The surface this binder covers is a mixed one, where helices, strands and loops meet on a DUF6894 family protein from an unclassified Rhizobium. It offers oily side chains alongside polar and charged ones.

Our target: MSFRESHKRLMPFTFHGTADRQPSFRPLMEDKMLFYFNVRSDESFDADDEGIDLPSLEAARREATKSAREMVAELILYDQRIDGMRFEITDEKGNVLSTVPFRDVIKFD

Our starting nanobody, numbered sequentially along the chain: QVQLVESGGGSVQPGESLRLSCQASGRISDLYSVAWYRQAPGKQRELVARINKEGGTEYGDSAWGRFTISRDNTRNTVYLQMTSLNVEDTAVYYCNGLKFRSGGAPRLSAYWGRGTQVTVSS

The predicted pose of the binder on its target:
């Protein structure tokens, strides 16, 4: 067998995937989705017309939780009710992917 | 940016009525709530009346039964009708608006007018 192919084992190579020989610089943005953060209450609905690109629904839930805490603080300062207020996290088609009730962002000991 | 401008204040005698107006530079129907507060000399600012986006109303203890808040979306104005005024109603009356700010991390922002003086004296 004149096949120098056994030479390949001598190469340092896995490089692997190297795993591809072209460097793979896939943009991180391919891992992001656009999420909308609507605010619903018993008496009103405030749509998010802009949305946020985030890497996962879990990241979107963390953003909603942080924002809800800030909004609850302002509502308390103005002596307003928070009953029924929640984020509805949607995709761009309006499908509700998750709900974050404002009551749930308050920690009790 | 929301600007709120109060008008209708003035001097009156006990038992008389006044109507205060709060006009918004933006659409008043875009506000989460619009409220009247007042502050007399040496006292803390207190809620007089609030109207929410859906038209629900809330009154402070000092206003109960005597004052009425209303909204006219076509005039972009919130009113406070005050009746049976007494000396204890003497204060600067402030319009307050709360607005949800969208985009990214939504926030609730407060906007205040400069106030209008109401004086009740014989």
């Amino acid at each position: 067998m004149s096949f120098r192919e056994s030479h390949k084992r001598l190469m340092p190579f896995t490089f692997h995937g190297t795993a591809d020989r072209q460097p793979s610089f896939r943009p991180l943005m391919e891992d992001k989705m656009l999420f909308y953060f609507n605010v619903r209450s018993d008496e009103s609905f405030d749509a998010d017309d802009e949305g946020i690109d985030l890497p996962s629904l879990e990241a979107a839930r963390r953003e909603a939780t942080k924002s809800a805490r800030e909004m609850v603080a302002e509502l308390i300062l103005y002596d307003q009710r928070i009953d029924g207020m929640r984020f509805e996290i949607t995709d761009e088609k309006g499908n509700v992917l998750s709900t974050v009730p404002f009551r749930d962002v308050i920690k009790f000991d | 940016q929301v600007q709120l401008v109060e008008s209708g204040g003035g001097s009156v005698q006990p038992g008389e009525s006044l109507r205060l107006s709060c006009q918004a530079s933006g659409r008043i129907s875009d506000l989460y709530s619009v409220a009247w507060y007042r502050q007399a000399p040496g006292k803390q600012r207190e809620l007089v009346a609030r109207i929410n986006k859906e038209g629900g109303t809330e009154y402070g203890d000092s206003a109960w039964g005597r004052f009425t808040i209303s909204r006219d979306n076509t005039r972009n104005t919130v009113y406070l009708q005050m009746t049976s005024l007494n000396v204890e109603d003497t204060a600067v009356y402030y319009c307050n608006g709360l607005k949800f700010r969208s985009g990214g991390a939504p926030r609730l922002s407060a906007y205040w007018g400069r106030g209008t003086q109401v004086t009740v004296s014989s």

Every structure and every effect on binding here was computed, and none was tested at the bench. Mutations always belong to the binder, and we compare each variant with the reference, the best design up to that point. At first that was the starting nanobody, which could not be placed reliably on the target.

## Variant 1: R101F

We begin in CDR3, where R101F exchanged an arginine with no assignable partner for an aromatic ring. This binder was predicted to match the reference. Its position on the target remained uncertain, so there was no contact to interpret.

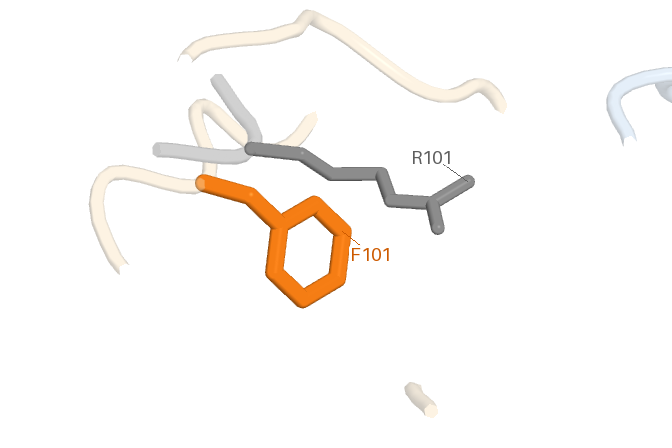
R101F, with the old binder laid onto the new pose, the old side chain gray, the new one orange, and no target residue (blue in these close-ups) near enough to draw. Only one of the repeated predictions is pictured each time, with dashes for its possible hydrogen bonds; the description keeps to bonds found in a majority of the models.

## Variant 2: R50Q

R50Q put a neutral amide in CDR2, replacing another arginine without known contacts. The modelled association was on par with the reference. Q50 hydrogen-bonded to the target's Q80 and the backbone of D79, but that brought no overall gain, and the mutation was set aside.

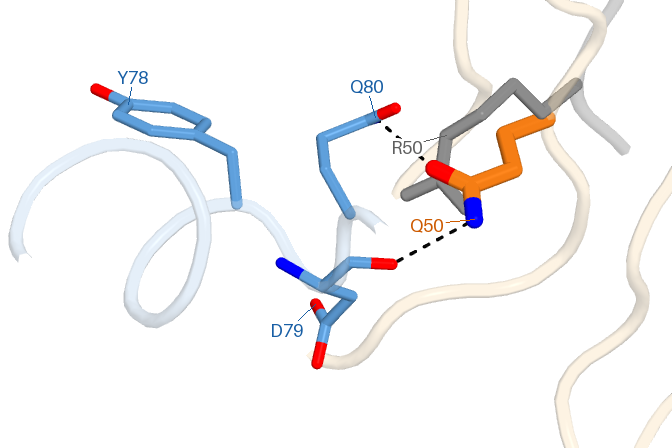
R50Q with target residues Y78, D79 and Q80.

## Variant 3: R50M/G104V/L108R

R50M/G104V/L108R changed CDR2 and CDR3 together, at positions whose partners were unknown. Predicted affinity declined. With no dependable pose, we cannot say which mutation was responsible.

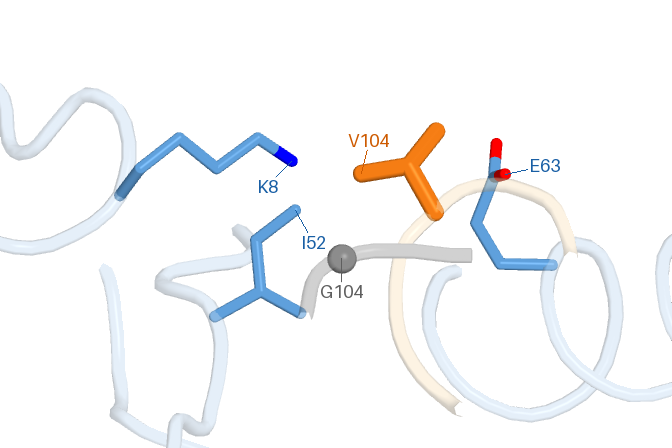
G104V with target residues K8, I52 and E63.

## Variant 4: K53M/L98V/F100H

K53M/L98V/F100H removed a charge, shortened a leucine and made a ring more polar, again with no earlier contacts to go on. The modelled complex appeared less stable than the reference. It stayed poorly defined, leaving the cause open.

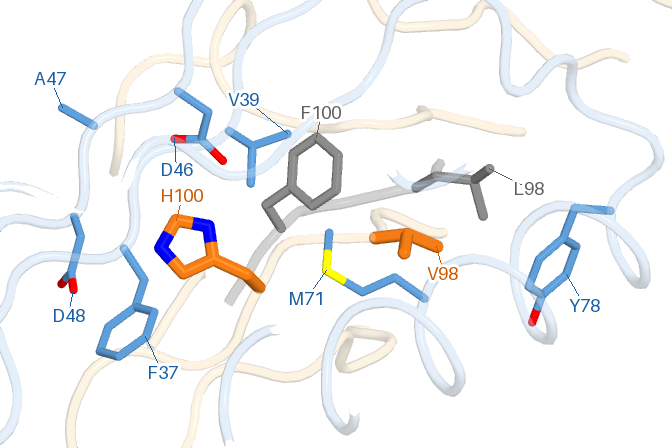
F100H and L98V with target residues including V39, D46, M71 and Y78.

## Variant 5: P106N

P106N replaced a rigid CDR3 proline, as yet unplaced, with a small polar residue. The prediction was no gain, no loss. N106 found no lasting partner, and we stayed with the starting sequence.

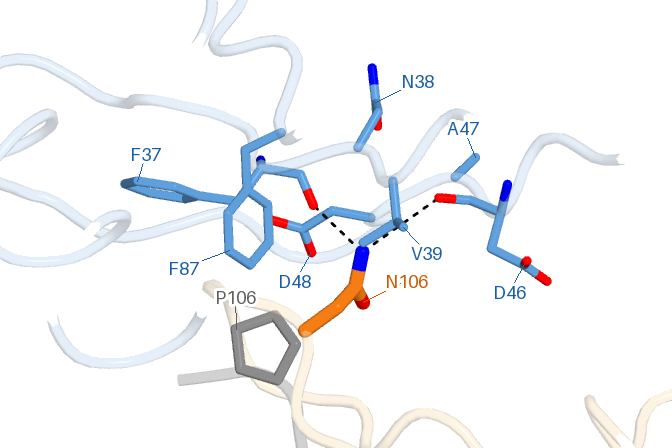
P106N with target residues including F37, V39 and F87.

## Variant 6: R50E

R50E reversed the charge on that unplaced CDR2 arginine. The predicted interaction was weakened, and no reliable pose emerged. If the side chain faced the target's D79, as glutamine had, repulsion would be a plausible reason.

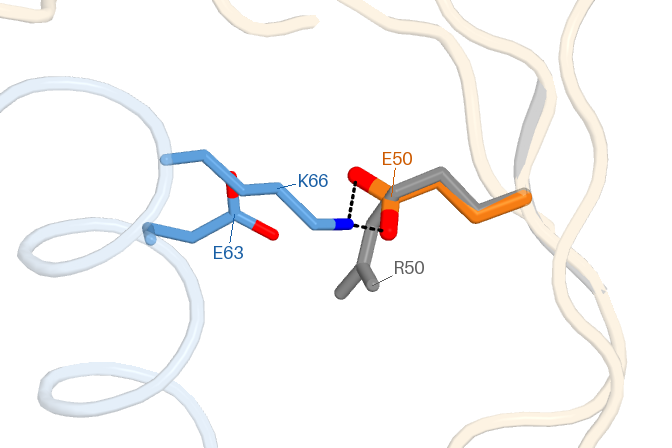
R50E with target residues E63 and K66, the old binder laid onto the new pose.

## Variant 7: Y32F/E54K/P106L

Y32F/E54K/P106L altered each CDR, all at positions without established contacts. This binder was predicted to outperform the reference and took its place.

Now we had an interface to read. F32 lay against the target's L75 and M85, K54 against S44, and L106 against F37, I52 and S67. Burying oily surface probably helped, and lysine may suit this acidic region better than glutamate, but the mutations came together and none can claim the credit alone.

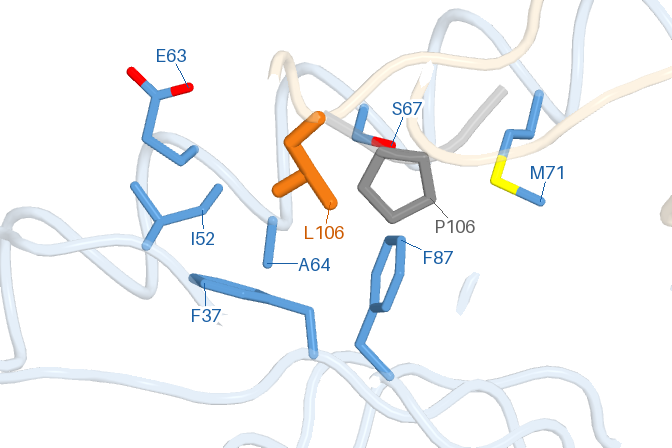
P106L with target residues including F37, I52 and S67.

## Variant 8: R101Y

In our new reference, R101 formed a salt bridge with the target's D48, and R101Y put a tyrosine there. The modelled association was disfavored. The pose became uncertain, perhaps because tyrosine did not make up for the lost charge pair in this setting.

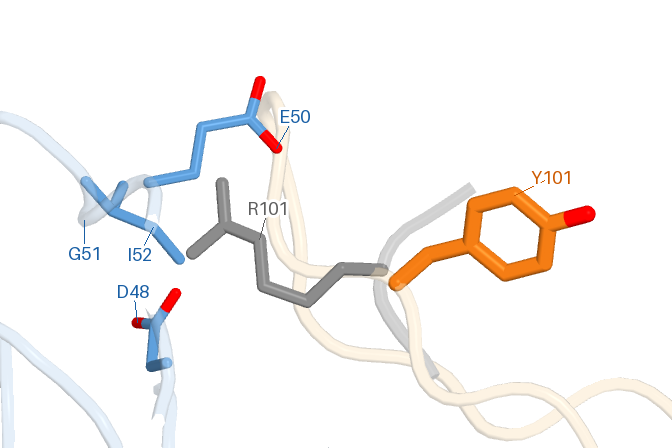
R101Y with target residues D48, E50, G51 and I52.

## Variant 9: L98A/G104A/L106I

Next came L98A/G104A/L106I. L98 had no regular partner, G104 grazed the target's E50 and I52, and L106 rested on F37, I52 and S67. Predicted affinity fell sharply, and the binder lost its defined placement. A methyl on glycine and a branch close to the backbone could each have constrained CDR3, though we cannot separate those effects from the trimming of L98.

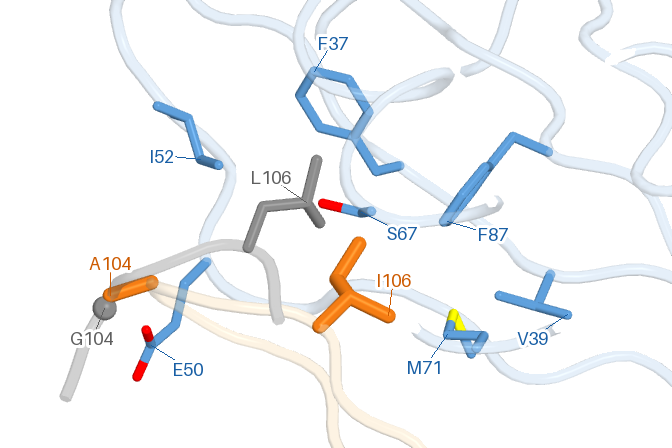
L106I and G104A with target residues including F37, E50, I52 and S67.

## Variant 10: F32S/R101S/L108V

F32S/R101S/L108V shrank the side chains that met the target's L75 and M85, its D48, and its M71 and E74, respectively. The modelled complex appeared less stable and had no clear pose. Giving up hydrophobic contact and a salt bridge at once was the likely cost.

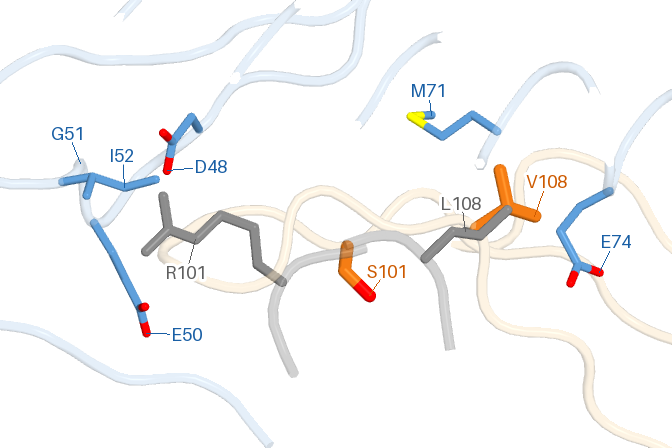
L108V and R101S with target residues including D48, M71 and E74.

## Variant 11: K53H

K53H replaced the CDR2 lysine that paired with the target's D46. This was one to drop, with poorer predicted binding and an unsettled pose. Histidine is shorter and mostly neutral, so it probably could not sustain that salt bridge.

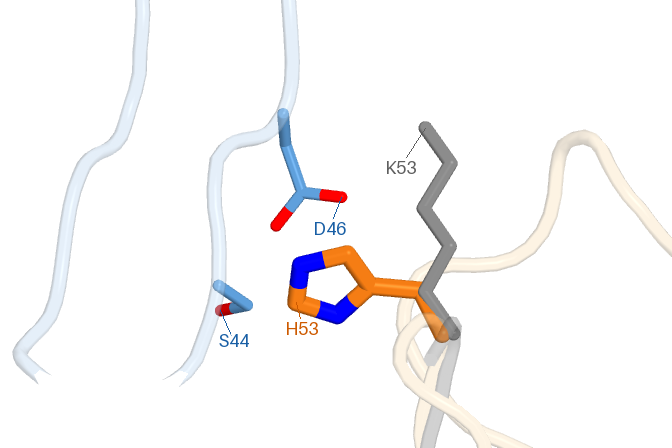
K53H with target residues S44 and D46, the variant laid onto the earlier design's pose.

## Variant 12: A110Y

A110Y placed a large ring where a CDR3 alanine had only brushed the target's E74. The computed interaction was weakened. Crowding is possible, but the model was too uncertain to show it.

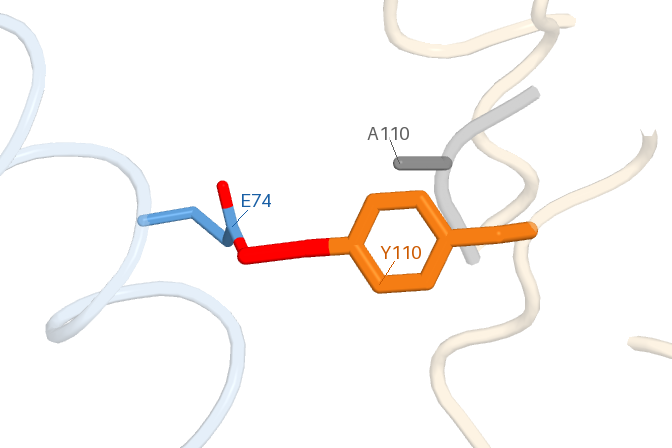
A110Y with target residue E74.

## Variant 13: R50Q

We return to R50Q, now in a binder whose R50 leaned on the target's Q80. It was predicted to bind better and became the reference.

Q50 again hydrogen-bonded to Q80 and the D79 backbone. Around it, framework residues Y37 and L47 engaged the target's D79, and the binder's E58 formed a salt bridge with R81, although L108 left M71. The compact amide apparently let this face settle against the target loop. Notice that the same mutation had made no difference earlier, so it seems to have needed the interface that came with Y32F/E54K/P106L.

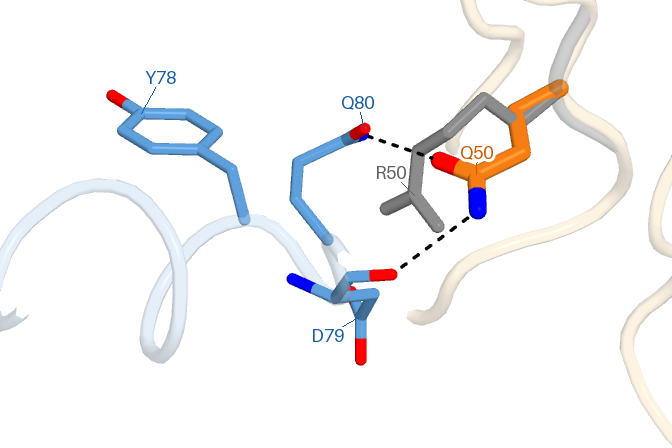
R50Q with target residues Y78, D79 and Q80, the old binder laid onto the new pose.

## Variant 14: K53P/G103D/G104L

K53P/G103D/G104L replaced the lysine paired with the target's D46 and the glycines that skimmed the region around E50. The modelled association was less favorable than the reference.

D103 gained a salt bridge with the target's R4, but P53 merely rested on S44, L104 had no consistent partner, and the binder's S102 lost its hydrogen bonds to D48 and D49. Losing the lysine's charge pair may have mattered, as with K53H, and so may the stiffening of CDR3.

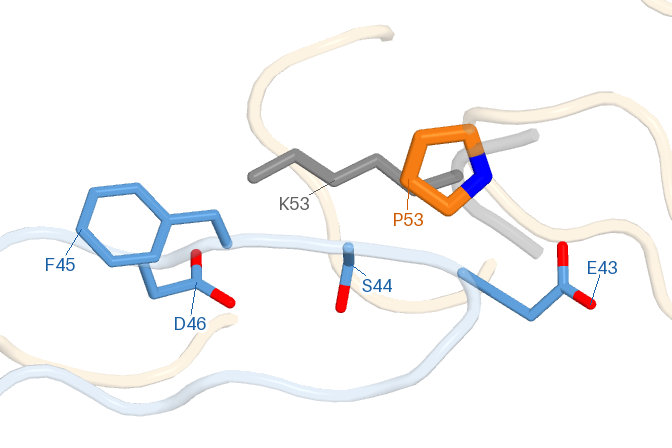
K53P with target residues E43, S44, F45 and D46.

## Variant 15: S33H

S33H enlarged a CDR1 serine that hydrogen-bonded to the target's Q80. Predicted affinity declined. Histidine still bonded to Q80 and added some packing, yet the binder's Y37, L47 and Q50 all lost hold of D79. The ring probably pushed that neighboring network apart.

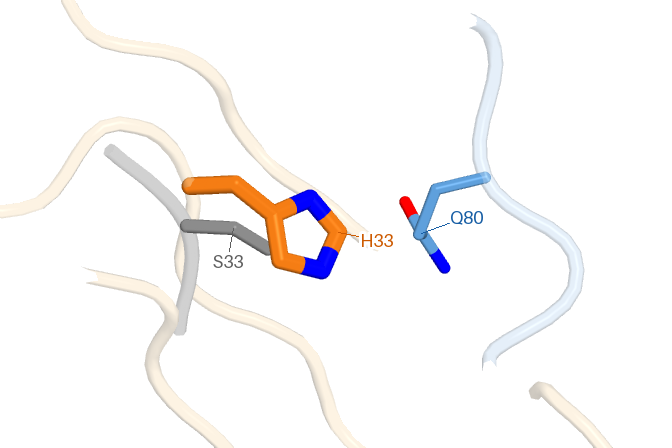
S33H with target residue Q80.

## Variant 16: F32M/F100L/L106I

F32M/F100L/L106I exchanged hydrophobic residues for others of different shape. F32 had touched the target's L75, Q80 and M85, F100 had touched V39, D46 and M71, and L106 sat on F37. The modelled complex appeared far less stable.

L100 kept the same partners, and I106 met F37, F87 and S67, but M32 made only glancing contact. The binder's Y37 and Q50 also lost their bonds to D79, and N96 left Y78. Shape evidently mattered as well as oiliness, though no single mutation can be blamed.

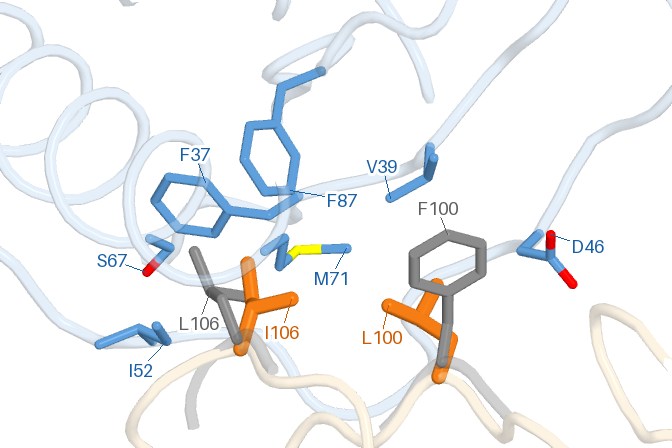
L106I and F100L with target residues including F37, V39, M71 and F87.

## Variant 17: R101F

We meet R101F again, in a reference whose R101 no longer held any steady contact. This was a keeper, predicted to bind far better, and it became the reference.

F101 spread across the target's V39, D46, A47 and D48. The binder's F32 reached S44 and K53 hydrogen-bonded to the F45 backbone, while S102 released D48 and D49. An idle arginine had apparently given way to useful packing. Context seems decisive: this mutation had been neutral at the start, and tyrosine had been unfavorable while the arginine still had its salt bridge.

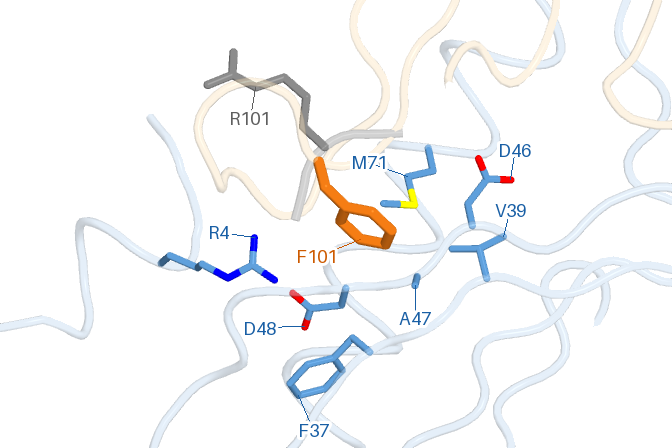
R101F with target residues including V39, D46, A47 and D48.

## Variant 18: F100H

F100H changed the neighboring ring, which lay against the target's V39, D46, M71 and M85. The predicted interaction was greatly weakened, and the pose could no longer be trusted. A polar imidazole probably fits badly among valine and methionines, consistent with the earlier decline of K53M/L98V/F100H.

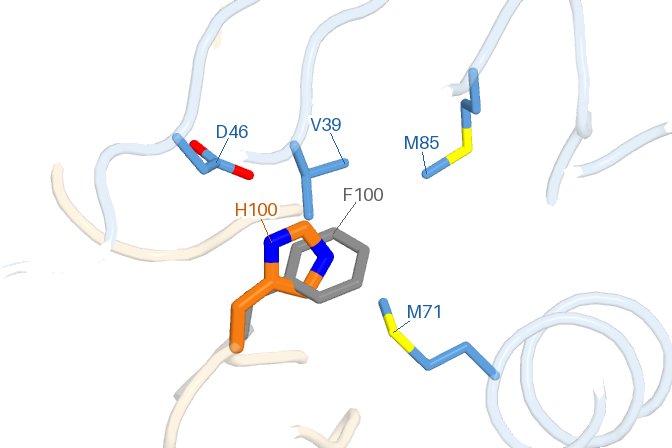
F100H with target residues V39, D46, M71 and M85.

## What this target asks of a binder

The best design overall was variant 17, carrying Y32F/R50Q/E54K/R101F/P106L. It had a well-defined modelled interface and was predicted to bind far better than the start.

Its sequence: QVQLVESGGGSVQPGESLRLSCQASGRISDLFSVAWYRQAPGKQRELVAQINKKGGTEYGDSAWGRFTISRDNTRNTVYLQMTSLNVEDTAVYYCNGLKFFSGGALRLSAYWGRGTQVTVSS

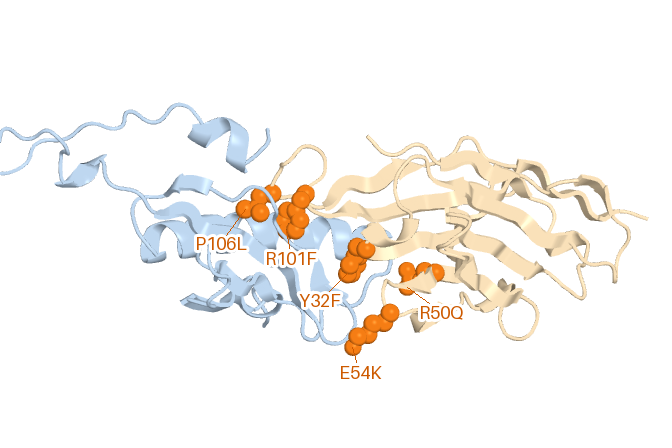
The whole final complex, with the target pale blue, the binder pale orange and the side chains that differ from the start as orange spheres.

So what did the predictions favor? First, hydrophobic side chains of suitable shape: binder F32, F100 and F101 over the target's V39, M71, L75 and M85, and L106 against F3, F37 and F87. The evidence was most direct at positions 100 and 101, since 32 and 106 improved only in company.

Second, they favored compact polar groups facing the target's D79 and Q80. Binder S33 and Q50 filled that role, supported by Y37, L47 and the E58 salt bridge to R81, while L98, A110 and W112 met the neighboring Y78. Third, they favored lysine at binder position 53, paired with the target's D46, with K54 alongside D42 and E43.

The predictions argued against histidine at binder positions 33, 53 or 100, glutamate at 50 and tyrosine at 110. Every variant that replaced G104 or introduced L106I also fared worse, though always with other mutations present. And a mutation that looked neutral in a poorly placed binder could be worth another try once an interface had formed.